The target is the late competence development protein ComFB from Methylococcaceae. Its binding site is a mostly helical surface with a short stretch of loop, mixing charged, polar and nonpolar side chains.

Target sequence: MSNINNYYERLVVDQLWSMAQKSKEPLPQDFIDDVACLALNRLPACYVRSMVDKSSYITDQAYQEMENAVAEAINQAIEQVRLNPRGQRD

Starting design, an 89-residue minibinder: DNIAYALIKVEKEGDEYYLIVRIEDKNGNLTAVREPYKSIDEAVEKMKKILKKYDSYMVRIMLRRAISHLKNLGVSEKEIERYFKEVKV

Computed backbone of the complex, before any changes:
């Protein structure tokens, strides 16, 4: 299914990329993947056929709200990983 | 339009302003920049140089979002007009 995208997934990936670039130490891929999954599970689904079309419909204010929601979900996911390290995963 | 996705913004981190650009075309080629600048002027100058390479509706949409981020940093409407008078937004 190559024509279905999750808009929040793209935002999560971009914000995690930026976070990894800020880090002096390389972040382990397992950490990044765990945080991404937990963050996406905290966000509503937003499936679209075209990122371009969806981006054109979103107001600037709505986009800012989506960015803020993603940032909060990532922060909560990071805290969750810290409290339940990989050795305790479900 | 050959661009599948674009992210453009300037973020303040301490005393520096980071230009963040991620542009992916439909072939999967990625341009990714995260560079510090001492001023918003310098970050915007570099942003505009990068964006000159693109004639893309997706890039114009995301440039408007970058302008919203600049306004959140305190850039006035008049400064925005000065920065982007020669740029299609």

The binder's strands lie mainly against the target's Arg10 to Lys22, and its second helix against Val52 to Glu67. All structures and outcomes here are computed, so experiments might show something different. Each mutant swaps binder residues in the best design so far and is compared with that design.

## Mutant 1: position 4

Q: Does alanine 4 to glutamate make this a weaker binder?

A: No, predicted binding is about the same, and alanine stays. Either side chain on this first-strand position only grazes the target, so it probably has little to contribute.

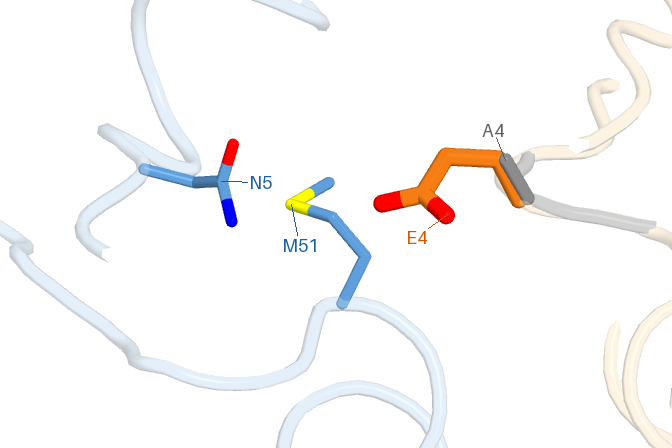
Alanine 4 (old side chain, gray) to glutamate (new, orange), with target residues Asn5 and Met51 (blue). Here and below, any dashes link polar atoms that lie close in one sampled model; only those that persist from model to model count as bonds in the text.

## Mutant 2: position 72

Q: How does asparagine 72 to glutamine affect affinity?

A: No discernible effect is predicted, so asparagine stays. Both amides hydrogen-bond from the second helix to the target's Gln64, and the extra length seems to add nothing.

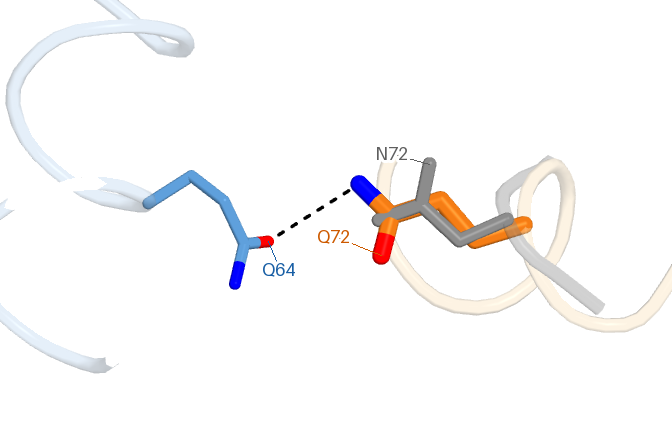
Asparagine 72 to glutamine, with target Gln64.

## Mutant 3: position 62

Q: True or false: methionine 62 to tryptophan costs some binding.

A: True, a loss is predicted, and the swap is dropped. Methionine, on the second helix, rests against the target's Tyr63. The mutant cannot be placed reliably, perhaps because a rigid double ring does not fit where a flexible chain does.

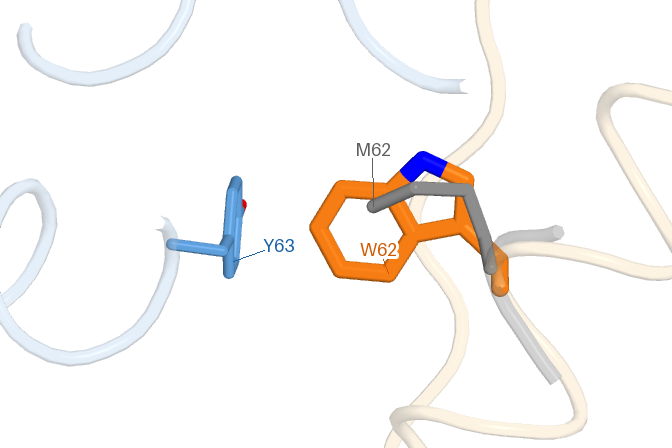
Methionine 62 to tryptophan, with target Tyr63.

## Mutant 4: positions 7 and 46

Q: Would leucine 7 to histidine with lysine 46 to leucine bind better or worse?

A: Better, by prediction, and both swaps carry forward. On the first strand, histidine keeps leucine's contact with the target's Asp14 and adds a hydrogen bond to its Tyr63. The target's Glu67 trades a hydrogen bond from binder His69 for a salt bridge with binder Lys9. Position 46, on the first helix, makes no lasting target contact either way. Histidine's polar ring is thus the likelier cause, though neither swap is tested alone.

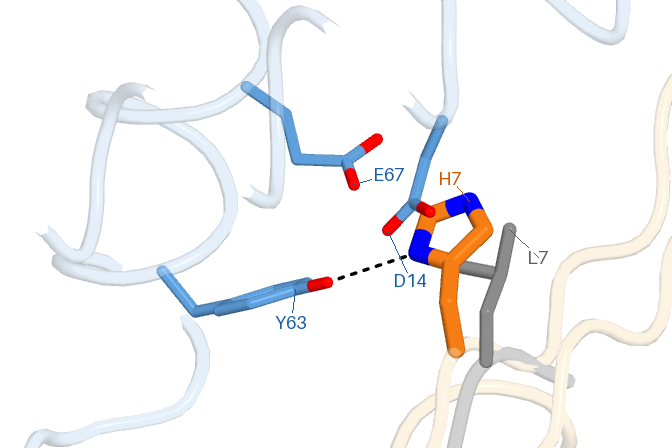
Leucine 7 to histidine, with target Asp14, Tyr63 and Glu67.

## Mutant 5: positions 22 and 34

Q: What is the expected effect of arginine 22 to aspartate plus arginine 34 to aspartate?

A: Binding is expected to fall sharply, so both arginines stay. Arg22, on the second strand, forms a salt bridge with the target's Asp14 and lies against its Trp17. Arg34, on the third, touches the target's Trp17, Gln21 and Lys22. No dependable complex emerges for the mutant. Short acids probably lose that packing, and Asp22 may repel the target's Asp14.

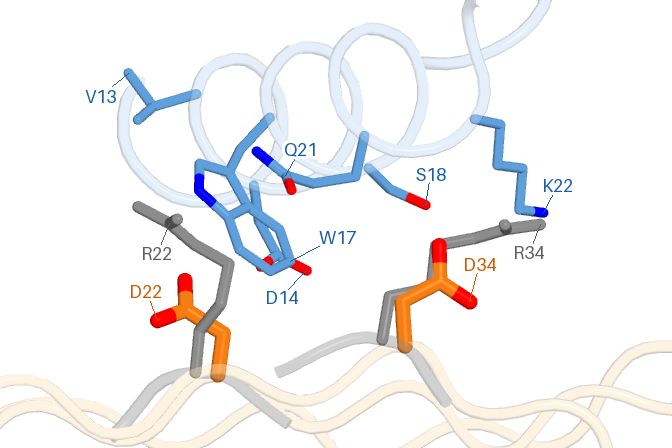
Arginines 22 and 34 to aspartate, with target Asp14, Trp17, Gln21 and Lys22.

## Mutant 6: position 5

Q: Would tyrosine 5 to tryptophan hurt how the binder sticks?

A: No, it is predicted to help greatly, giving a new best design so far. Both first-strand rings touch the target's Arg10 and Met51 and hydrogen-bond to its Asp14, but tryptophan also reaches its Tyr7 and Leu11. Covering more nonpolar surface while keeping a hydrogen-bond donor likely explains the gain, even though binder His7 loses its bond to target Tyr63.

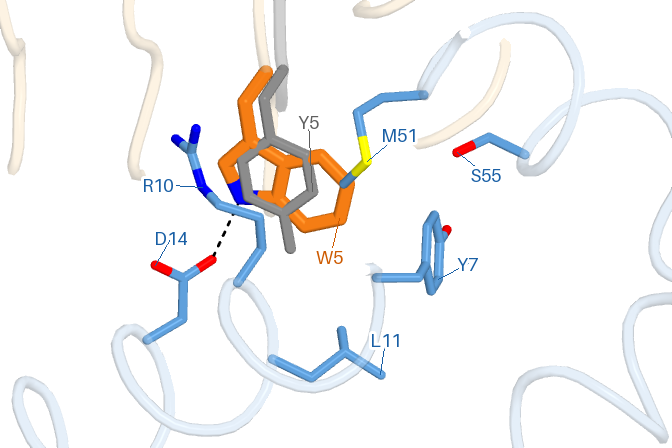
Tyrosine 5 to tryptophan, with target Tyr7, Arg10, Leu11, Asp14 and Met51.

## Mutant 7: position 5

Q: Does tryptophan 5 to glutamate weaken binding?

A: Yes, predicted binding is far weaker, and tryptophan stays. The mutant's placement is uncertain. Glutamate has no ring to cover the target's Tyr7, Leu11 and Met51, and its charge is probably unwelcome beside the target's Asp14.

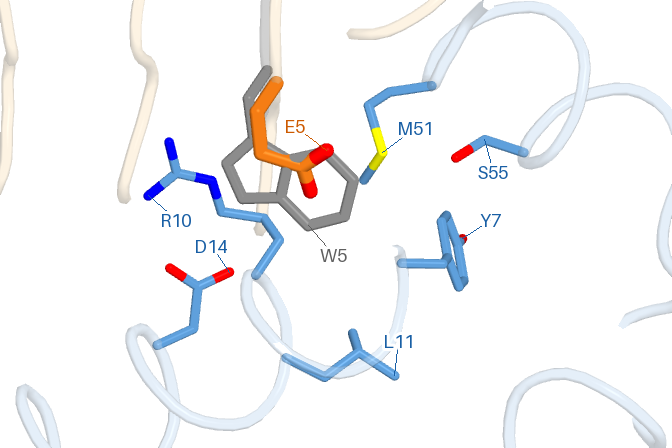
Tryptophan 5 to glutamate, with target Tyr7, Leu11, Asp14 and Met51.

## Mutant 8: position 34

Q: What does arginine 34 to tryptophan do to affinity?

A: Computed affinity decreases, so arginine stays. Both side chains touch the target's Trp17, Gln21 and Lys22, and the swap even removes a positive charge near that lysine. The contacts do not explain this loss.

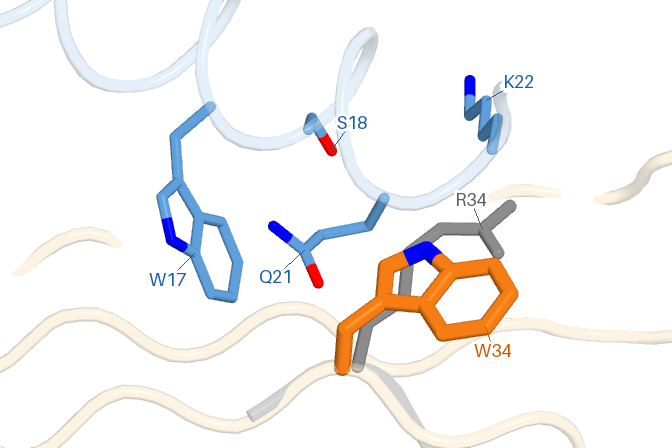
Arginine 34 to tryptophan, with target Trp17, Gln21 and Lys22.

## Mutant 9: positions 57 and 58

Q: True or false: tyrosine 57 to leucine with methionine 58 to asparagine costs binding.

A: False; modelled binding holds about level, and the pair is not adopted. On the second helix, Leu57 gives up tyrosine's packing against the target's Val52. Asn58 still touches that valine but exchanges contact with target Ser55 for a hydrogen bond to target Ser56. The new bond may offset the lost packing.

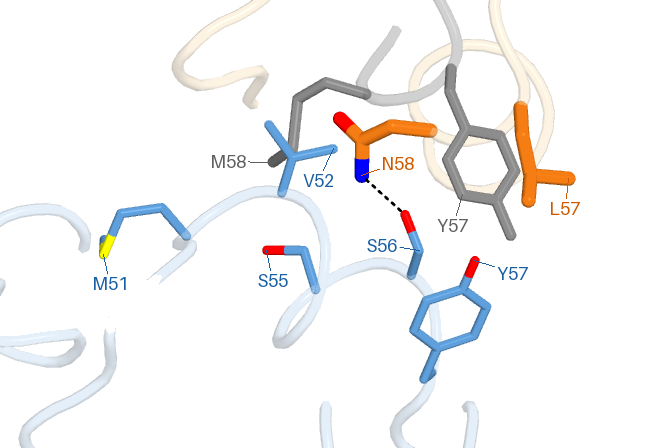
Tyrosine 57 to leucine and methionine 58 to asparagine, with target Val52, Ser55 and Ser56.

## Mutant 10: positions 13 and 65

Q: Would glutamate 13 to glutamine with arginine 65 to asparagine bind better or worse?

A: Worse, as modelled, and neither is kept. On the first strand, Gln13 loses the salt bridge to the target's Lys22. On the second helix, Arg65 pairs with the target's Asp60 and hydrogen-bonds to its backbone at Ser55 and Ile58, whereas Asn65 keeps only a contact with its Tyr63. Either lost charge could matter.

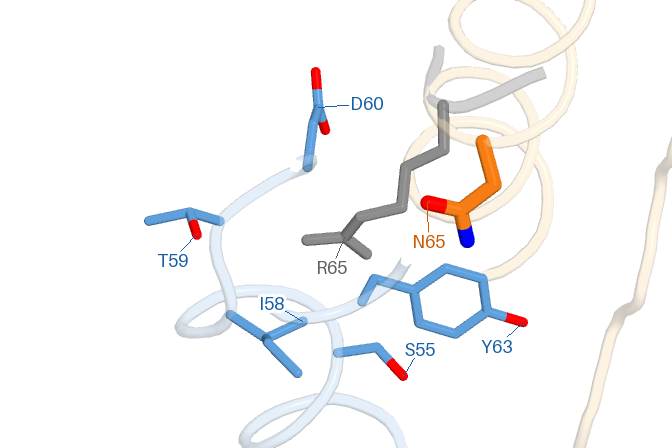
Arginine 65 to asparagine, with target Ser55, Ile58, Asp60 and Tyr63.

## Mutant 11: position 22

Q: In short, what should we expect from arginine 22 to tryptophan?

A: It is expected to diminish binding greatly, and is discarded. Tryptophan still meets the target's Trp17 but loses the packing and salt bridge with its Asp14. This suggests that bulk cannot replace the positive charge here.

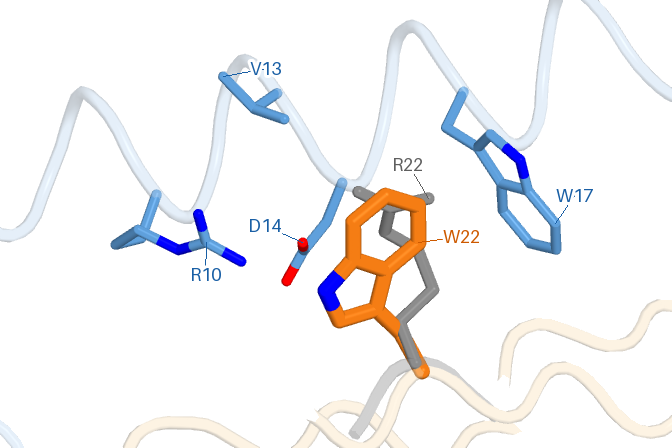
Arginine 22 to tryptophan, with target Asp14 and Trp17.

## Mutant 12: positions 24 and 65

Q: Would glutamate 24 to methionine plus arginine 65 to glutamine hurt binding?

A: Yes, they are predicted to hurt badly, and both are dropped. Glu24, on the second strand, pairs with the target's Arg10, and Arg65 with its Asp60. Neutral replacements can form neither salt bridge, which may be why the mutant has no convincing bound position.

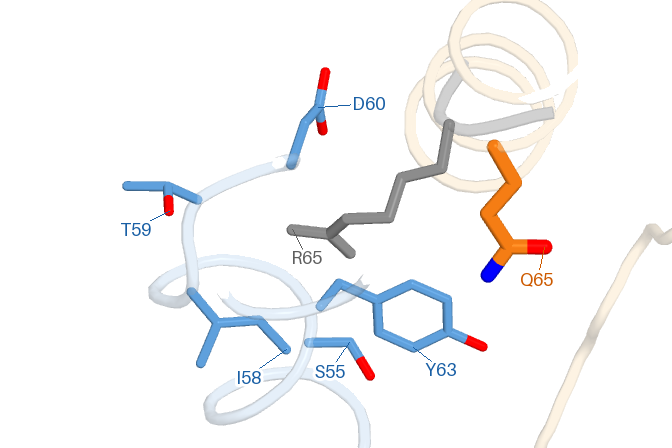
Arginine 65 to glutamine, with the mutant overlaid on the earlier design's pose beside target Ser55, Ile58, Asp60 and Tyr63.

## Mutant 13: positions 62 and 65

Q: Do methionine 62 to asparagine and arginine 65 to threonine make a weaker binder?

A: Yes, a far weaker one by prediction, so neither stays. Asn62 keeps contact with the target's Tyr63 and adds a hydrogen bond to it. Thr65, however, touches target Gln64 in place of arginine's salt bridge and backbone bonds, and binder Ile61 leaves target Ser55 and Ser56. Threonine is probably too short, though the swaps are not separated.

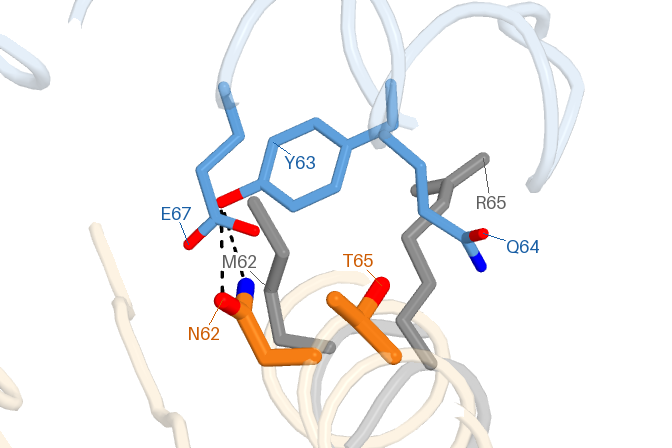
Methionine 62 to asparagine and arginine 65 to threonine, with the old binder overlaid on the new pose beside target Tyr63, Gln64 and Glu67.

## Mutant 14: position 5

Q: How does affinity respond to tryptophan 5 to aspartate?

A: Predicted affinity drops steeply, and tryptophan stays. As with glutamate, the complex cannot be modelled with confidence. The likely reasons are the same: lost ring packing and an acid facing the target's Asp14.

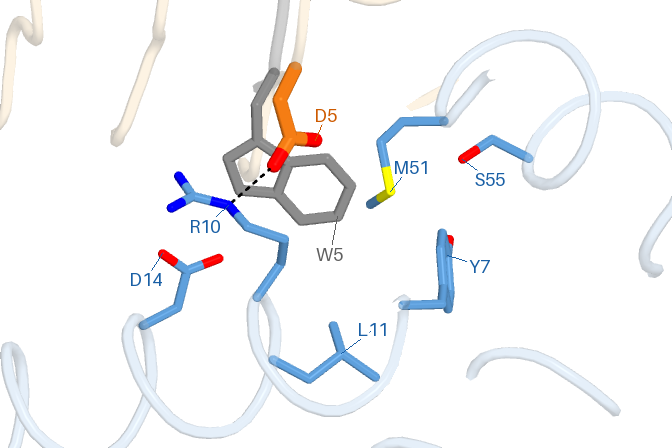
Tryptophan 5 to aspartate, with target Tyr7, Leu11, Asp14 and Met51.

## Mutant 15: positions 5 and 69

Q: True or false: tryptophan 5 to phenylalanine with histidine 69 to tyrosine costs binding.

A: True, the computed loss is large, and both are rejected. Phe5 still touches the target's Tyr7, Arg10 and Met51, but misses its Leu11 and cannot hydrogen-bond to its Asp14. On the second helix, Tyr69 only brushes target Gln64, which histidine rests against. A ring alone may be insufficient at position 5, but either swap could contribute.

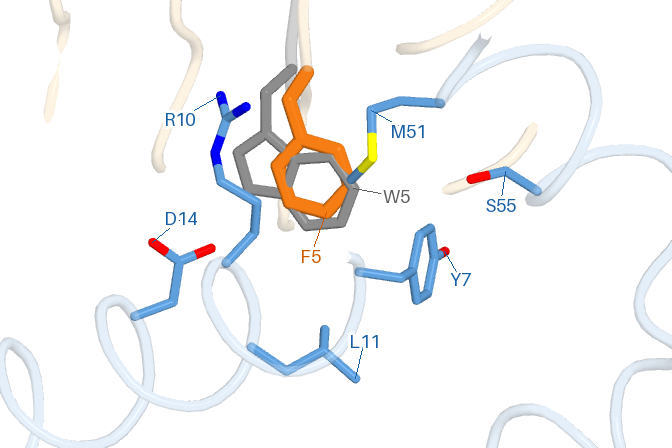
Tryptophan 5 to phenylalanine, with target Tyr7, Arg10, Leu11, Asp14 and Met51.

## Mutant 16: position 69

Q: Would histidine 69 to phenylalanine bind better or worse?

A: Better, as predicted here, and it becomes the best design so far. Phenylalanine extends histidine's contact with the target's Gln64 to its Asp60 and Tyr63, and binder His7 regains its hydrogen bond to that tyrosine. A nonpolar ring seems to sit well against the carbon-rich parts of these side chains.

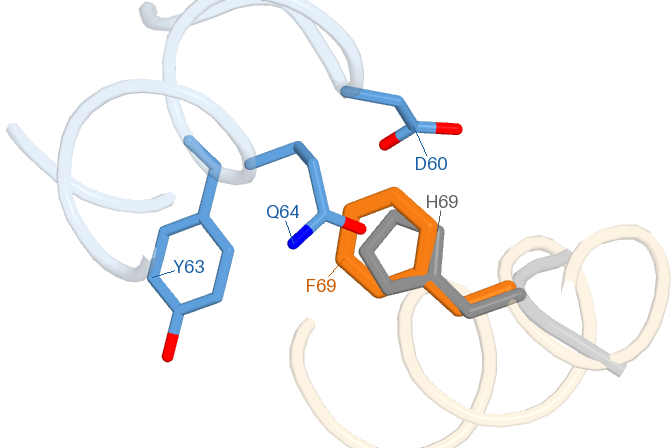
Histidine 69 to phenylalanine, with target Asp60, Tyr63 and Gln64.

## Mutant 17: positions 20 and 69

Q: What effect is expected from isoleucine 20 to valine plus phenylalanine 69 to arginine?

A: They are expected to diminish binding, and neither is kept. Val20, on the second strand, settles against the target's Trp17, which isoleucine only skims. Arg69 keeps the target's Gln64 and hydrogen-bonds to its Asn68, but no longer covers its Asp60 and Tyr63. Losing the ring is a plausible cause, though valine's share is unknown.

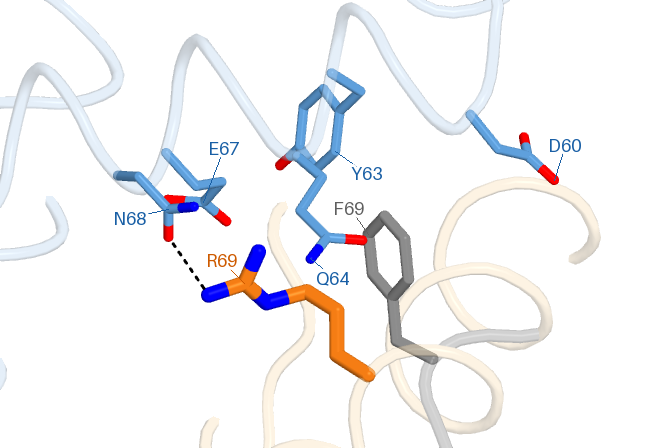
Phenylalanine 69 to arginine, with target Asp60, Tyr63, Gln64 and Asn68.

## Mutant 18: position 61

Q: Would isoleucine 61 to leucine hurt the binder's grip?

A: No, little effect is predicted, and isoleucine stays. These similar side chains both lean from the second helix onto the target's Ser55 and Ser56. A new salt bridge from binder Arg64 to target Asp60 brings no evident benefit.

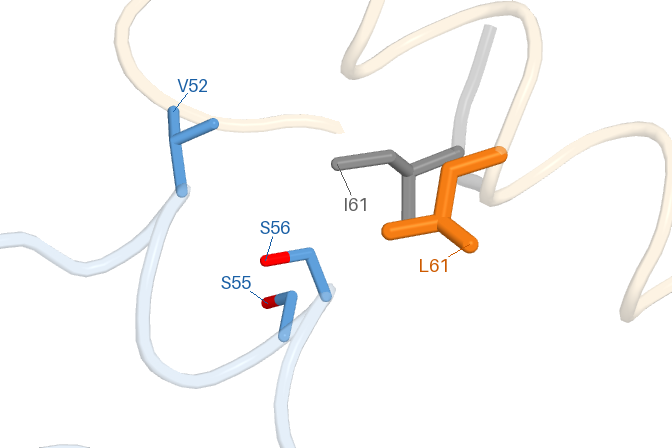
Isoleucine 61 to leucine, with target Val52, Ser55 and Ser56.

## Mutant 19: position 69

Q: Does phenylalanine 69 to lysine make binding weaker?

A: Yes, modelled binding is weaker, so phenylalanine stays. Lysine hydrogen-bonds to the target's Gln64 and pairs with its Glu67, but the ring's packing is gone, and binder His7 loses hydrogen bonds to target Asp14 and Glu67. The new polar contacts apparently do not repay those losses.

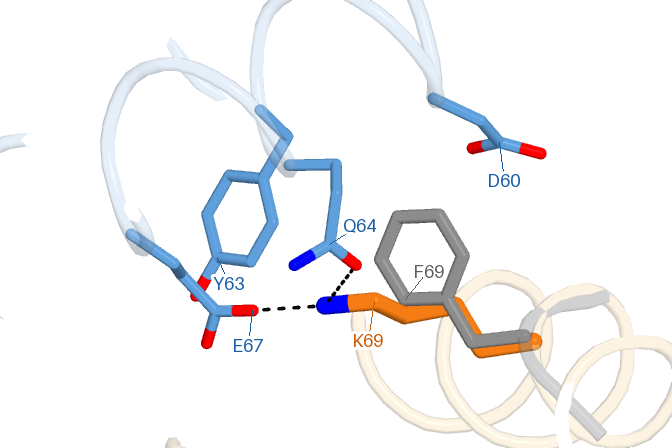
Phenylalanine 69 to lysine, with target Asp60, Tyr63, Gln64 and Glu67.

## What this target wants

The best design overall is mutant 16, predicted to bind far better than the start and with a confidently modelled interface. It carries tyrosine 5 to tryptophan, leucine 7 to histidine, lysine 46 to leucine and histidine 69 to phenylalanine.

Final sequence: DNIAWAHIKVEKEGDEYYLIVRIEDKNGNLTAVREPYKSIDEAVELMKKILKKYDSYMVRIMLRRAISFLKNLGVSEKEIERYFKEVKV

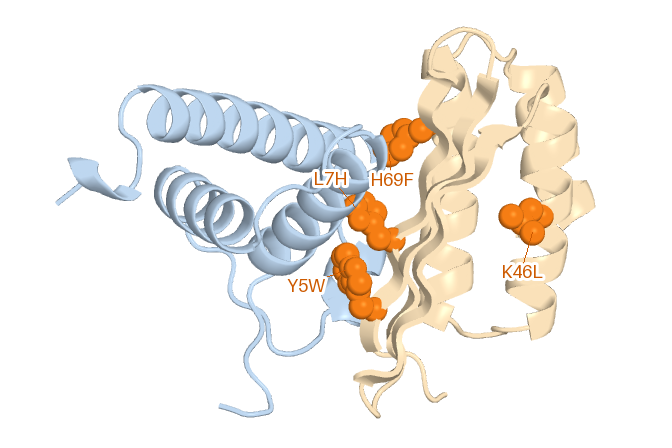
The final complex, with the target pale blue, the binder pale orange and side chains changed from the start as orange spheres.

On the binder's strands, the predictions favor tryptophan at position 5, a broad ring that covers the target's Tyr7, Leu11 and Met51 while hydrogen-bonding to its Asp14. They favor arginine at 22 to pair with that same aspartate, and arginine at 34 along the target's Trp17. Binder His7, with its hydrogen bonds, and Glu24, opposite target Arg10, also look useful, although each is tested only alongside another swap.

On the second helix, they favor flexible methionine at 62 and nonpolar phenylalanine at 69, both against the target's Tyr63. Paired swaps also point to arginine at 65, which reaches the target's Asp60 and nearby backbone. Binder positions 4, 57, 58, 61 and 72 tolerate the swaps tried.

The predictions argue against acids near the target's Asp14, tryptophan at binder positions 22, 34 or 62, shorter neutral side chains at 65, and a positive charge in place of the ring at 69.